How does an antibody grip a largely helical surface where nonpolar side chains lie among arginines and a glutamate? Covering the former is generally favorable, but taking water away from a charge has a cost that new interactions must repay. This is the problem posed by our target, a Roadblock/LAMTOR2 domain-containing protein from Panagrolaimidae.

The target sequence: MGVGIHQALRRILHMNQDIHSILITDKDGVPVVTAGEAVRNIATLTSSYATALDQSSKLNLGTPKFWTFTYDAQQMVVFARPPFVVYIMAAPKANNGALCSLLDSHLKPILDECESIHRQVVGEVSV

The starting antibody Fv: VH: QITLKESGPTLVKPTQTLTLTCTFSGFSLRRSDIELSWIRQPPGKALEWLASIYGFGLEVYNPSLKSRLTVTKDTSKNQVVLTMTNMDPVDTATYYCARSVDSGFDYWGQGTLVTVSS VL: DIQMTQSPSSLSTSVGDRVTITCRASQDIGKYLAWYQQKPGKAPKLLIYDADKLQSGVASRFSGSGSGTDFTFTISSLQPEDVATYFCQQDELNSLTFGQGTKLEIK

This is the structural model for those sequences.
Amino acid sequence: MGVGIHQALRRILHMNQDIHSILITDKDGVPVVTAGEAVRNIATLTSSYATALDQSSKLNLGTPKFWTFTYDAQQMVVFARPPFVVYIMAAPKANNGALCSLLDSHLKPILDECESIHRQVVGEVSV
Amino acid sequence: QITLKESGPTLVKPTQTLTLTCTFSGFSLRRSDIELSWIRQPPGKALEWLASIYGFGLEVYNPSLKSRLTVTKDTSKNQVVLTMTNMDPVDTATYYCARSVDSGFDYWGQGTLVTVSS
Amino acid sequence: DIQMTQSPSSLSTSVGDRVTITCRASQDIGKYLAWYQQKPGKAPKLLIYDADKLQSGVASRFSGSGSGTDFTFTISSLQPEDVATYFCQQDELNSLTFGQGTKLEIK
């Protein structure tokens, strides 16, 4: 993944002091880029999300936009933005609305660039 | 040969809006990993980062100044433009544009002194 | 906001001497620190990035070390053309923050 994307993600994380880490994975849960505190047990996290997504699809409510998980020591917001999944880990006091809007305000250009680089690496023509 | 050059007014009155243009050559913002940044230096004081724009379109701003700043790019003209609203005498400084590829600003323009005075 | 504190604020020494300048960050910044040289009326010039990596085209007498909060910049043998102000800059936290500078003079 491009070094400029990692730097950019780091700047976004540090401009919002309540965010502990940002993890971007592919559809299979393989890490693409991360910034901030190390995310422990990534495989468990991504597997749990995939299971929840599969089970929730049986409710026939349409495509989820994002999920929020609130815990004593942190909160987490998860976006599915194919071909990627974005995990944002933040302080419990973080403004949840701001976290939920981060995708459209800052992360979309990063995700678009991640997709462009991925297509070039696997031999696809970037458009 | 990589060059950057700042252009715009050198004298601005308080409350006016400053618009500065960075014109560069020797590289293209089509490269996704290039960051172009605006950094200022008040006379005799430390450098202060204002804003950055990436080749892939992300804009980032110094949080303490965010409400006053806009950065944009024109890839076809090899230009990046900074707009800073509500100028005040404390904003008197030399304004630089600078480039970063990964870490550190490896190329800088010569800078332009902007004085804010009645 | 992250504060970067440089020491000393000014230094006068002889050609050939070893020069040491320190930079302390108010919080852990890993190795995301750069060192710049700035001569009067000129833009800064990048010397060291990622705390200890020498920028291309920069003389080998310049070096950097450190991680976390304490960083050191060294000129192994001072040359006449090294008269300048030297700044550290962090690139890890909140916003990019620069040190106040160390003015280096000869005798």

All structures and binding effects here are computed predictions, not measurements. Antibody residues carry HC or LC for the heavy or light chain, and numbering runs sequentially along each chain. Each trial modifies the baseline, meaning the best design so far.

Problem: HC Y54, in CDR-H2, hydrogen-bonds to target Q7 and R11 and rests against target A8. LC E92, in CDR-L3, has a salt bridge to target R10 and a backbone hydrogen bond to target H14. What does HC Y54L/LC E92Y do to affinity?

Solution: It reduces predicted affinity, so the baseline stays. The variant cannot be placed reliably on the target. Losing a hydroxyl and a negative charge may cost polar interactions, but this trial cannot separate the substitutions.

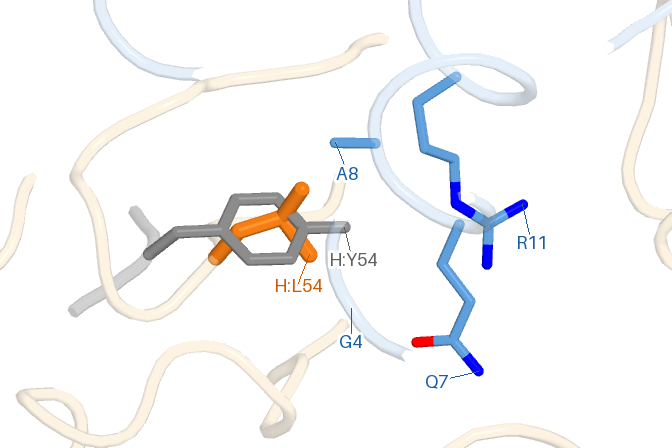
HC Y54L is shown with the old side chain in gray, the new in orange, and target G4, Q7, A8 and R11 in blue. Each close-up shows one of several predicted models, with close polar atoms joined by dashes; the text goes by what most predictions agree on, which may be fewer bonds.

Problem: HC D102, in CDR-H3, touches target V3 and makes a backbone hydrogen bond to target Q7. Which label fits HC D102L: beneficial, detrimental or neutral?

Solution: Detrimental, by prediction, and we keep aspartate. The modelled complex is too uncertain to read. Leucine might seem a good neighbor for valine, but perhaps the loop needs the smaller, polar residue to hold its shape.

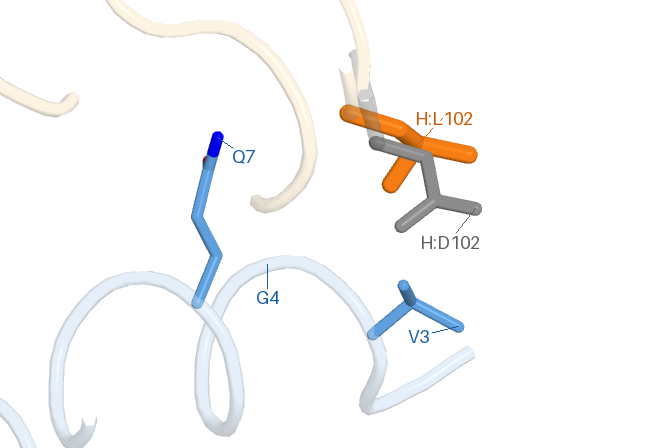
HC D102L is shown with target V3, G4 and Q7.

Problem: HC S32, in CDR-H1, touches and hydrogen-bonds to target E113. HC F56, in CDR-H2, lies against target P109, I110 and E113. Is HC S32F/F56L predicted to strengthen or weaken binding?

Solution: It is predicted to weaken it, and neither substitution is kept. No dependable binding geometry emerges. A ring may crowd the serine's position, leucine may cover less surface than phenylalanine, or both.

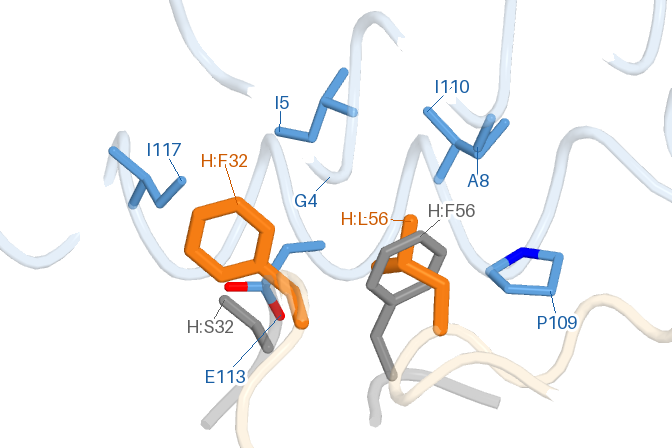
HC S32F/F56L appears among target residues including P109, I110 and E113.

Problem: Now take HC F56 alone, with its ring against target P109, I110 and E113. Does HC F56Q weaken or strengthen the association?

Solution: It weakens the computed association, so phenylalanine stays. The new contacts cannot be assigned, but a flexible, polar amide is probably a poor replacement for a flat hydrocarbon face beside proline and isoleucine.

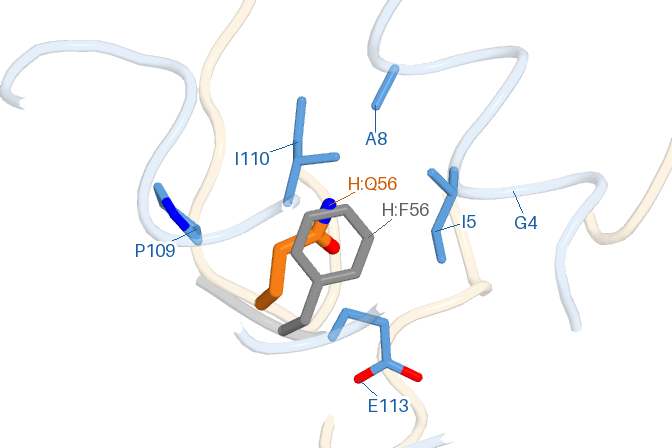
HC F56Q appears with target residues including A8, P109, I110 and E113.

Problem: HC L58, also in CDR-H2, nestles among target A8, I12, H106 and I110. Is HC L58Y an upgrade over the baseline?

Solution: No, it is a predicted downgrade, and we keep leucine. With no trustworthy model of the complex, we can only suspect that tyrosine is too long and rigid for this mostly nonpolar spot.

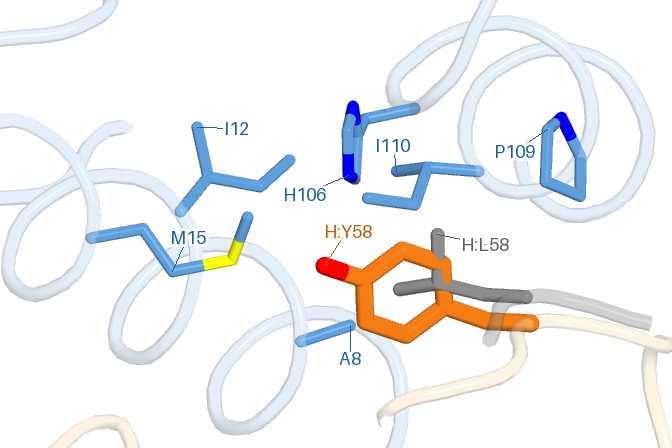
HC L58Y is drawn with target A8, I12, M15, H106, P109 and I110.

Problem: HC D33, in CDR-H1, only grazes target G4. What does HC D33V do to affinity?

Solution: It raises predicted affinity greatly, and the variant becomes the baseline. Valine settles against target G4, I5 and E113, and the antibody shifts on the target. HC R31 gains a salt bridge to target E113, while HC S32 now touches target P109 and hydrogen-bonds to its backbone. In exchange, HC Y54 loses its hydrogen bond to target Q7, HC F56 leaves target E113, and HC L58 leaves target A8. The likely explanation is that aspartate suits neither a nonpolar isoleucine nor a like-charged glutamate, whereas valine removes the repulsion and adds hydrophobic contact.

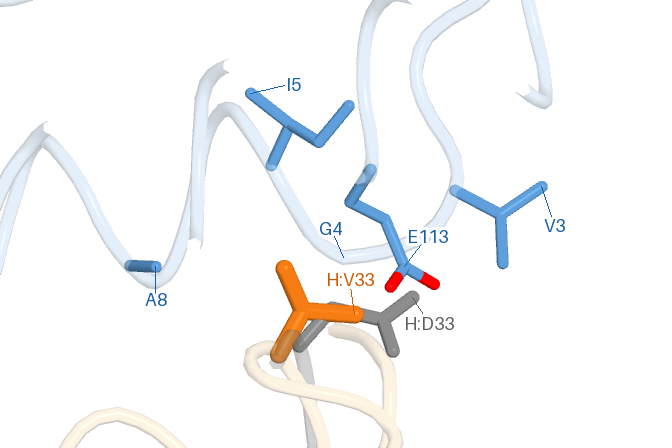
HC D33V is shown with target V3, G4, I5, A8 and E113, the old binder overlaid on the new pose.

Problem: In this baseline, HC S32 sits against target P109 and hydrogen-bonds to its backbone. Is HC S32A beneficial, detrimental or neutral?

Solution: It is predicted to be beneficial, and it joins the baseline. Alanine contacts target P109 and I110 and makes a backbone hydrogen bond to target E113. Why might giving up a hydroxyl help? It must shed water to enter an interface, and its hydrogen bond may not repay that cost in such nonpolar surroundings.

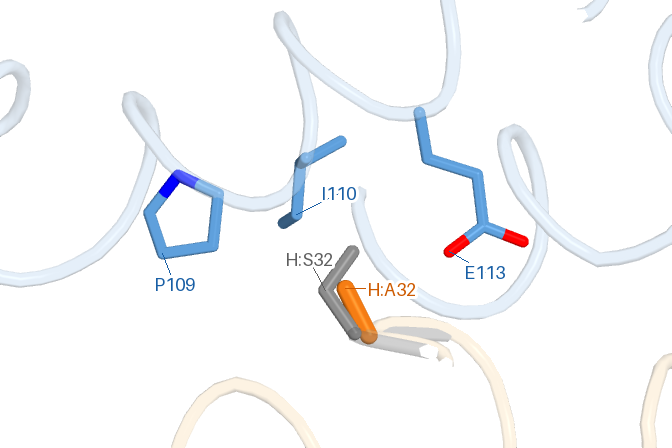
HC S32A is shown beside target P109, I110 and E113.

Problem: HC F56 now lies among target A8, I12, H106, P109 and I110. Should we expect HC F56Y to strengthen or weaken binding?

Solution: The prediction is weaker binding, so the baseline stands. Tyrosine keeps those neighbors and even adds a hydrogen bond to the backbone of target A8, so the contacts alone do not explain the loss. Burying a polar group may be the cost, which would also fit the glutamine result.

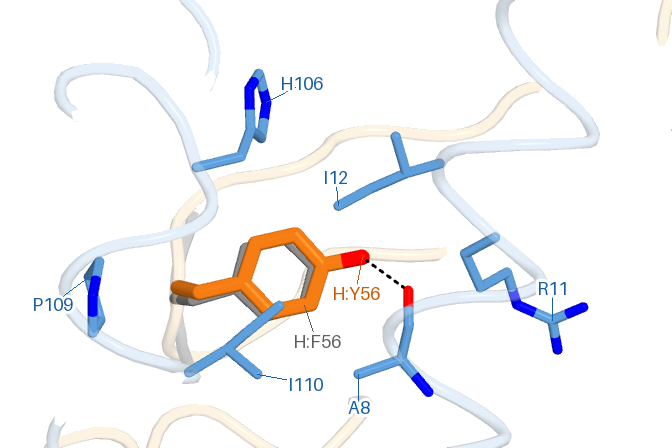
HC F56Y is drawn among target A8, R11, I12, H106, P109 and I110.

Problem: HC R31, in CDR-H1, forms a salt bridge with target E113. Does HC R31K weaken or strengthen the association?

Solution: It weakens the modelled association, and arginine stays. Lysine still touches target E113, but the salt bridge is gone. Positive charge alone seems insufficient: arginine's longer reach and flat guanidinium group probably meet the carboxylate better.

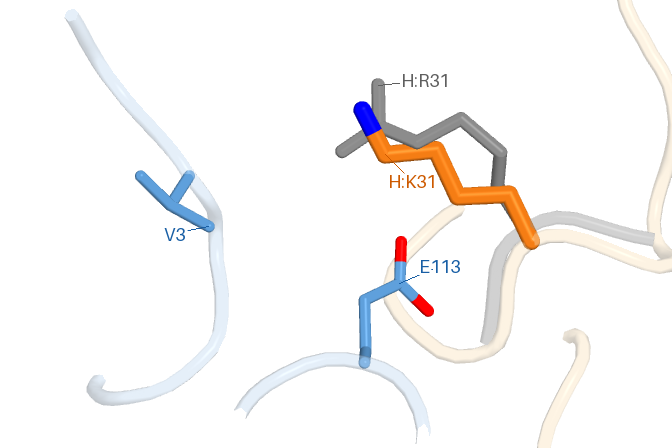
HC R31K appears with target V3 and E113.

Problem: LC Y32, in CDR-L1, leans against target R10. Is LC Y32G an upgrade for binding?

Solution: No, it is a computed downgrade, and we keep tyrosine. Glycine makes no lasting contact with the target. HC E35 and LC D91 lose their salt bridges to target R11, and LC D91 loses its hydrogen bond to target Q7, although LC D91 and LC L93 gain backbone hydrogen bonds to target R11. The ring plausibly supplies a surface for the arginine and helps organize the neighboring loops.

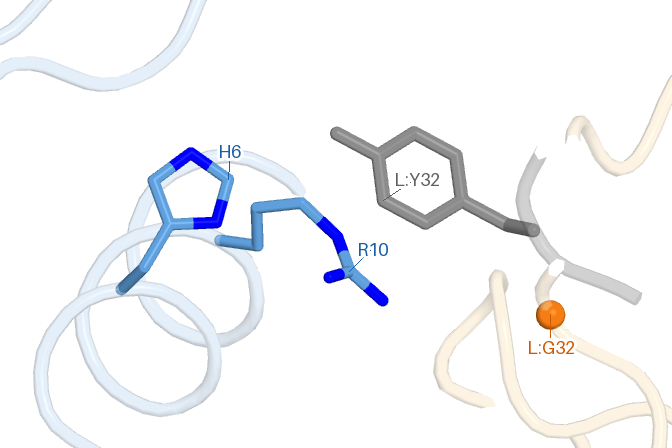
LC Y32G appears with target H6 and R10.

Problem: HC V60, in CDR-H2, now only brushes target R11, while LC L93, in CDR-L3, rests on target H14. What does HC V60L/LC L93T do to affinity?

Solution: It raises predicted affinity, and both substitutions enter the baseline. HC L60 still hardly reaches target R11. LC T93 gives up the contact with target H14 and makes a backbone hydrogen bond to target R11, as does LC D91. The salt bridges from HC E35 and LC D91 to that arginine disappear. CDR-L3 may fit better, but a similar exchange of bonds accompanies the loss with LC Y32G, so these contacts do not settle the reason. Neither substitution can take the credit alone.

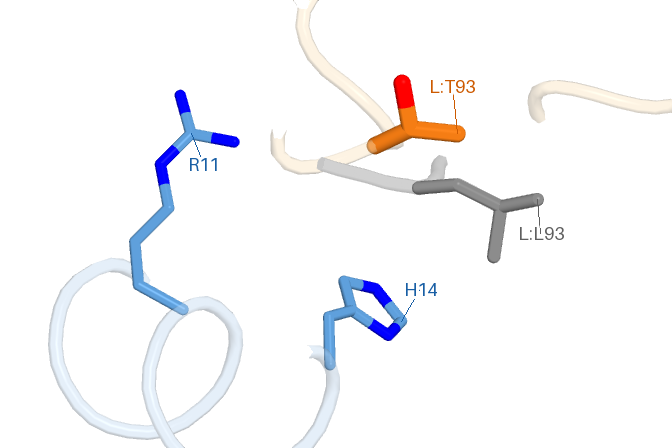
LC L93T is shown with target R11 and H14.

Problem: LC E92 has a salt bridge to target R10 and backbone hydrogen bonds to target R10 and H14. Choose a label for LC E92Q: beneficial, detrimental or neutral?

Solution: Neutral, in the prediction, so the baseline keeps glutamate. Glutamine preserves the backbone bonds and replaces the salt bridge with a hydrogen bond to target R10. A similarly shaped polar side chain apparently serves without the charge.

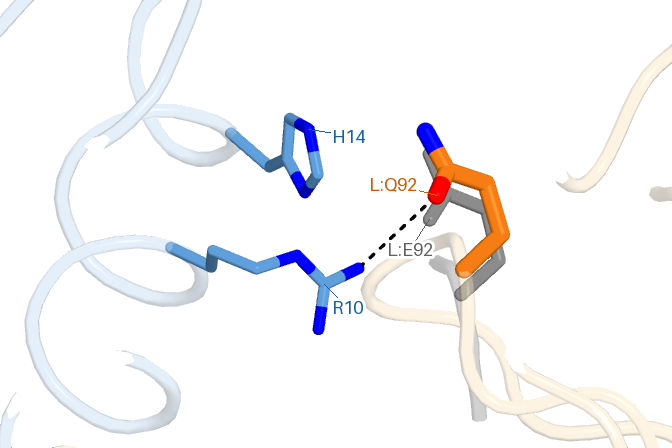
LC E92Q is shown with target R10 and H14.

Problem: HC Y54 now lies against target R11 and hydrogen-bonds to it. Is HC Y54S predicted to strengthen or weaken binding?

Solution: Neither; predicted binding stays about the same, and the baseline is unchanged. Serine has no persistent target contact, but HC E35 and LC D91 regain salt bridges to target R11, and HC L60 comes against it. Meanwhile, LC D91 and LC T93 lose their backbone hydrogen bonds to that arginine, and HC D102 parts from target G4. Target R11 seems to accept alternative partners. This also cautions against blaming the first trial's result on the missing tyrosine, though both the replacement and the baseline differ.

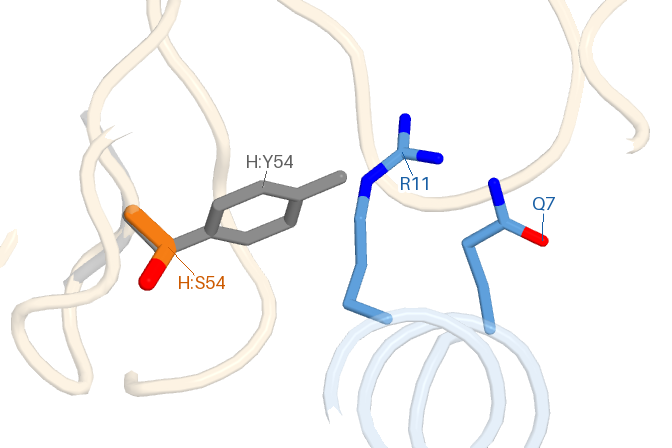
HC Y54S is drawn with target Q7 and R11.

Problem: LC D91, in CDR-L3, hydrogen-bonds to target Q7 and makes backbone hydrogen bonds to target R10 and R11. Is LC D91E an upgrade over the baseline?

Solution: No, it is a predicted sideways move and is not carried forward. Glutamate retains only the backbone bond to target R11, while LC N94 gains a hydrogen bond to the same arginine, perhaps offsetting the losses.

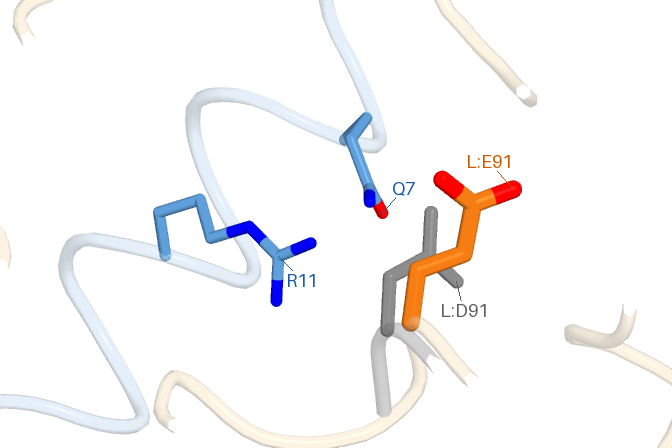
LC D91E is drawn with target Q7 and R11.

The best design overall carries HC S32A/D33V/V60L and LC L93T, and its predicted binding is far better than that of the start, with a confidently modelled interface.

Its sequence: VH: QITLKESGPTLVKPTQTLTLTCTFSGFSLRRAVIELSWIRQPPGKALEWLASIYGFGLELYNPSLKSRLTVTKDTSKNQVVLTMTNMDPVDTATYYCARSVDSGFDYWGQGTLVTVSS VL: DIQMTQSPSSLSTSVGDRVTITCRASQDIGKYLAWYQQKPGKAPKLLIYDADKLQSGVASRFSGSGSGTDFTFTISSLQPEDVATYFCQQDETNSLTFGQGTKLEIK

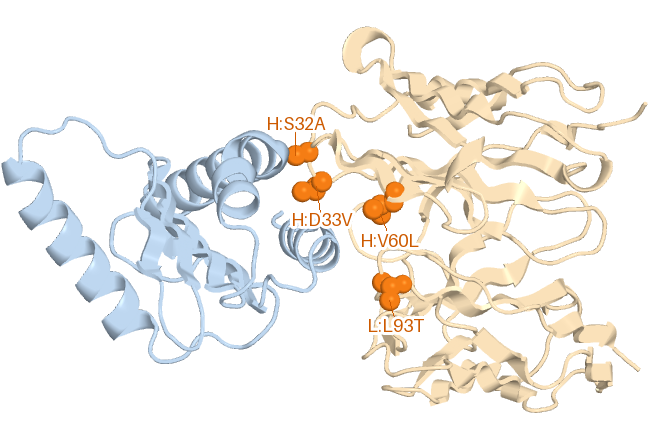
The whole final complex is shown with the target in pale blue, the binder in pale orange, and side chains that differ from the start as orange spheres.

So what does this target want from a binder? The predictions favor small nonpolar residues in CDR-H1: HC A32 against target P109 and I110, and HC V33 against target G4, I5 and E113. Beside them, they favor arginine at HC 31 to pair with target E113. In CDR-H2 they favor phenylalanine at HC 56 for the patch around target A8, I12 and I110, and leucine over tyrosine at HC 58, which ends up against target R11, M15 and H106.

Around target R10 and R11, the predictions favor the ring of LC Y32 and a CDR-L3 that offers backbone hydrogen bonds, with LC T93 and HC L60 supported only as a pair. This region is more forgiving, separately tolerating glutamate at LC 91, glutamine at LC 92 and serine at HC 54. The choices to avoid, by the same predictions, are aspartate at HC 33, polar groups at HC 56, lysine at HC 31, leucine at HC 102 and glycine at LC 32.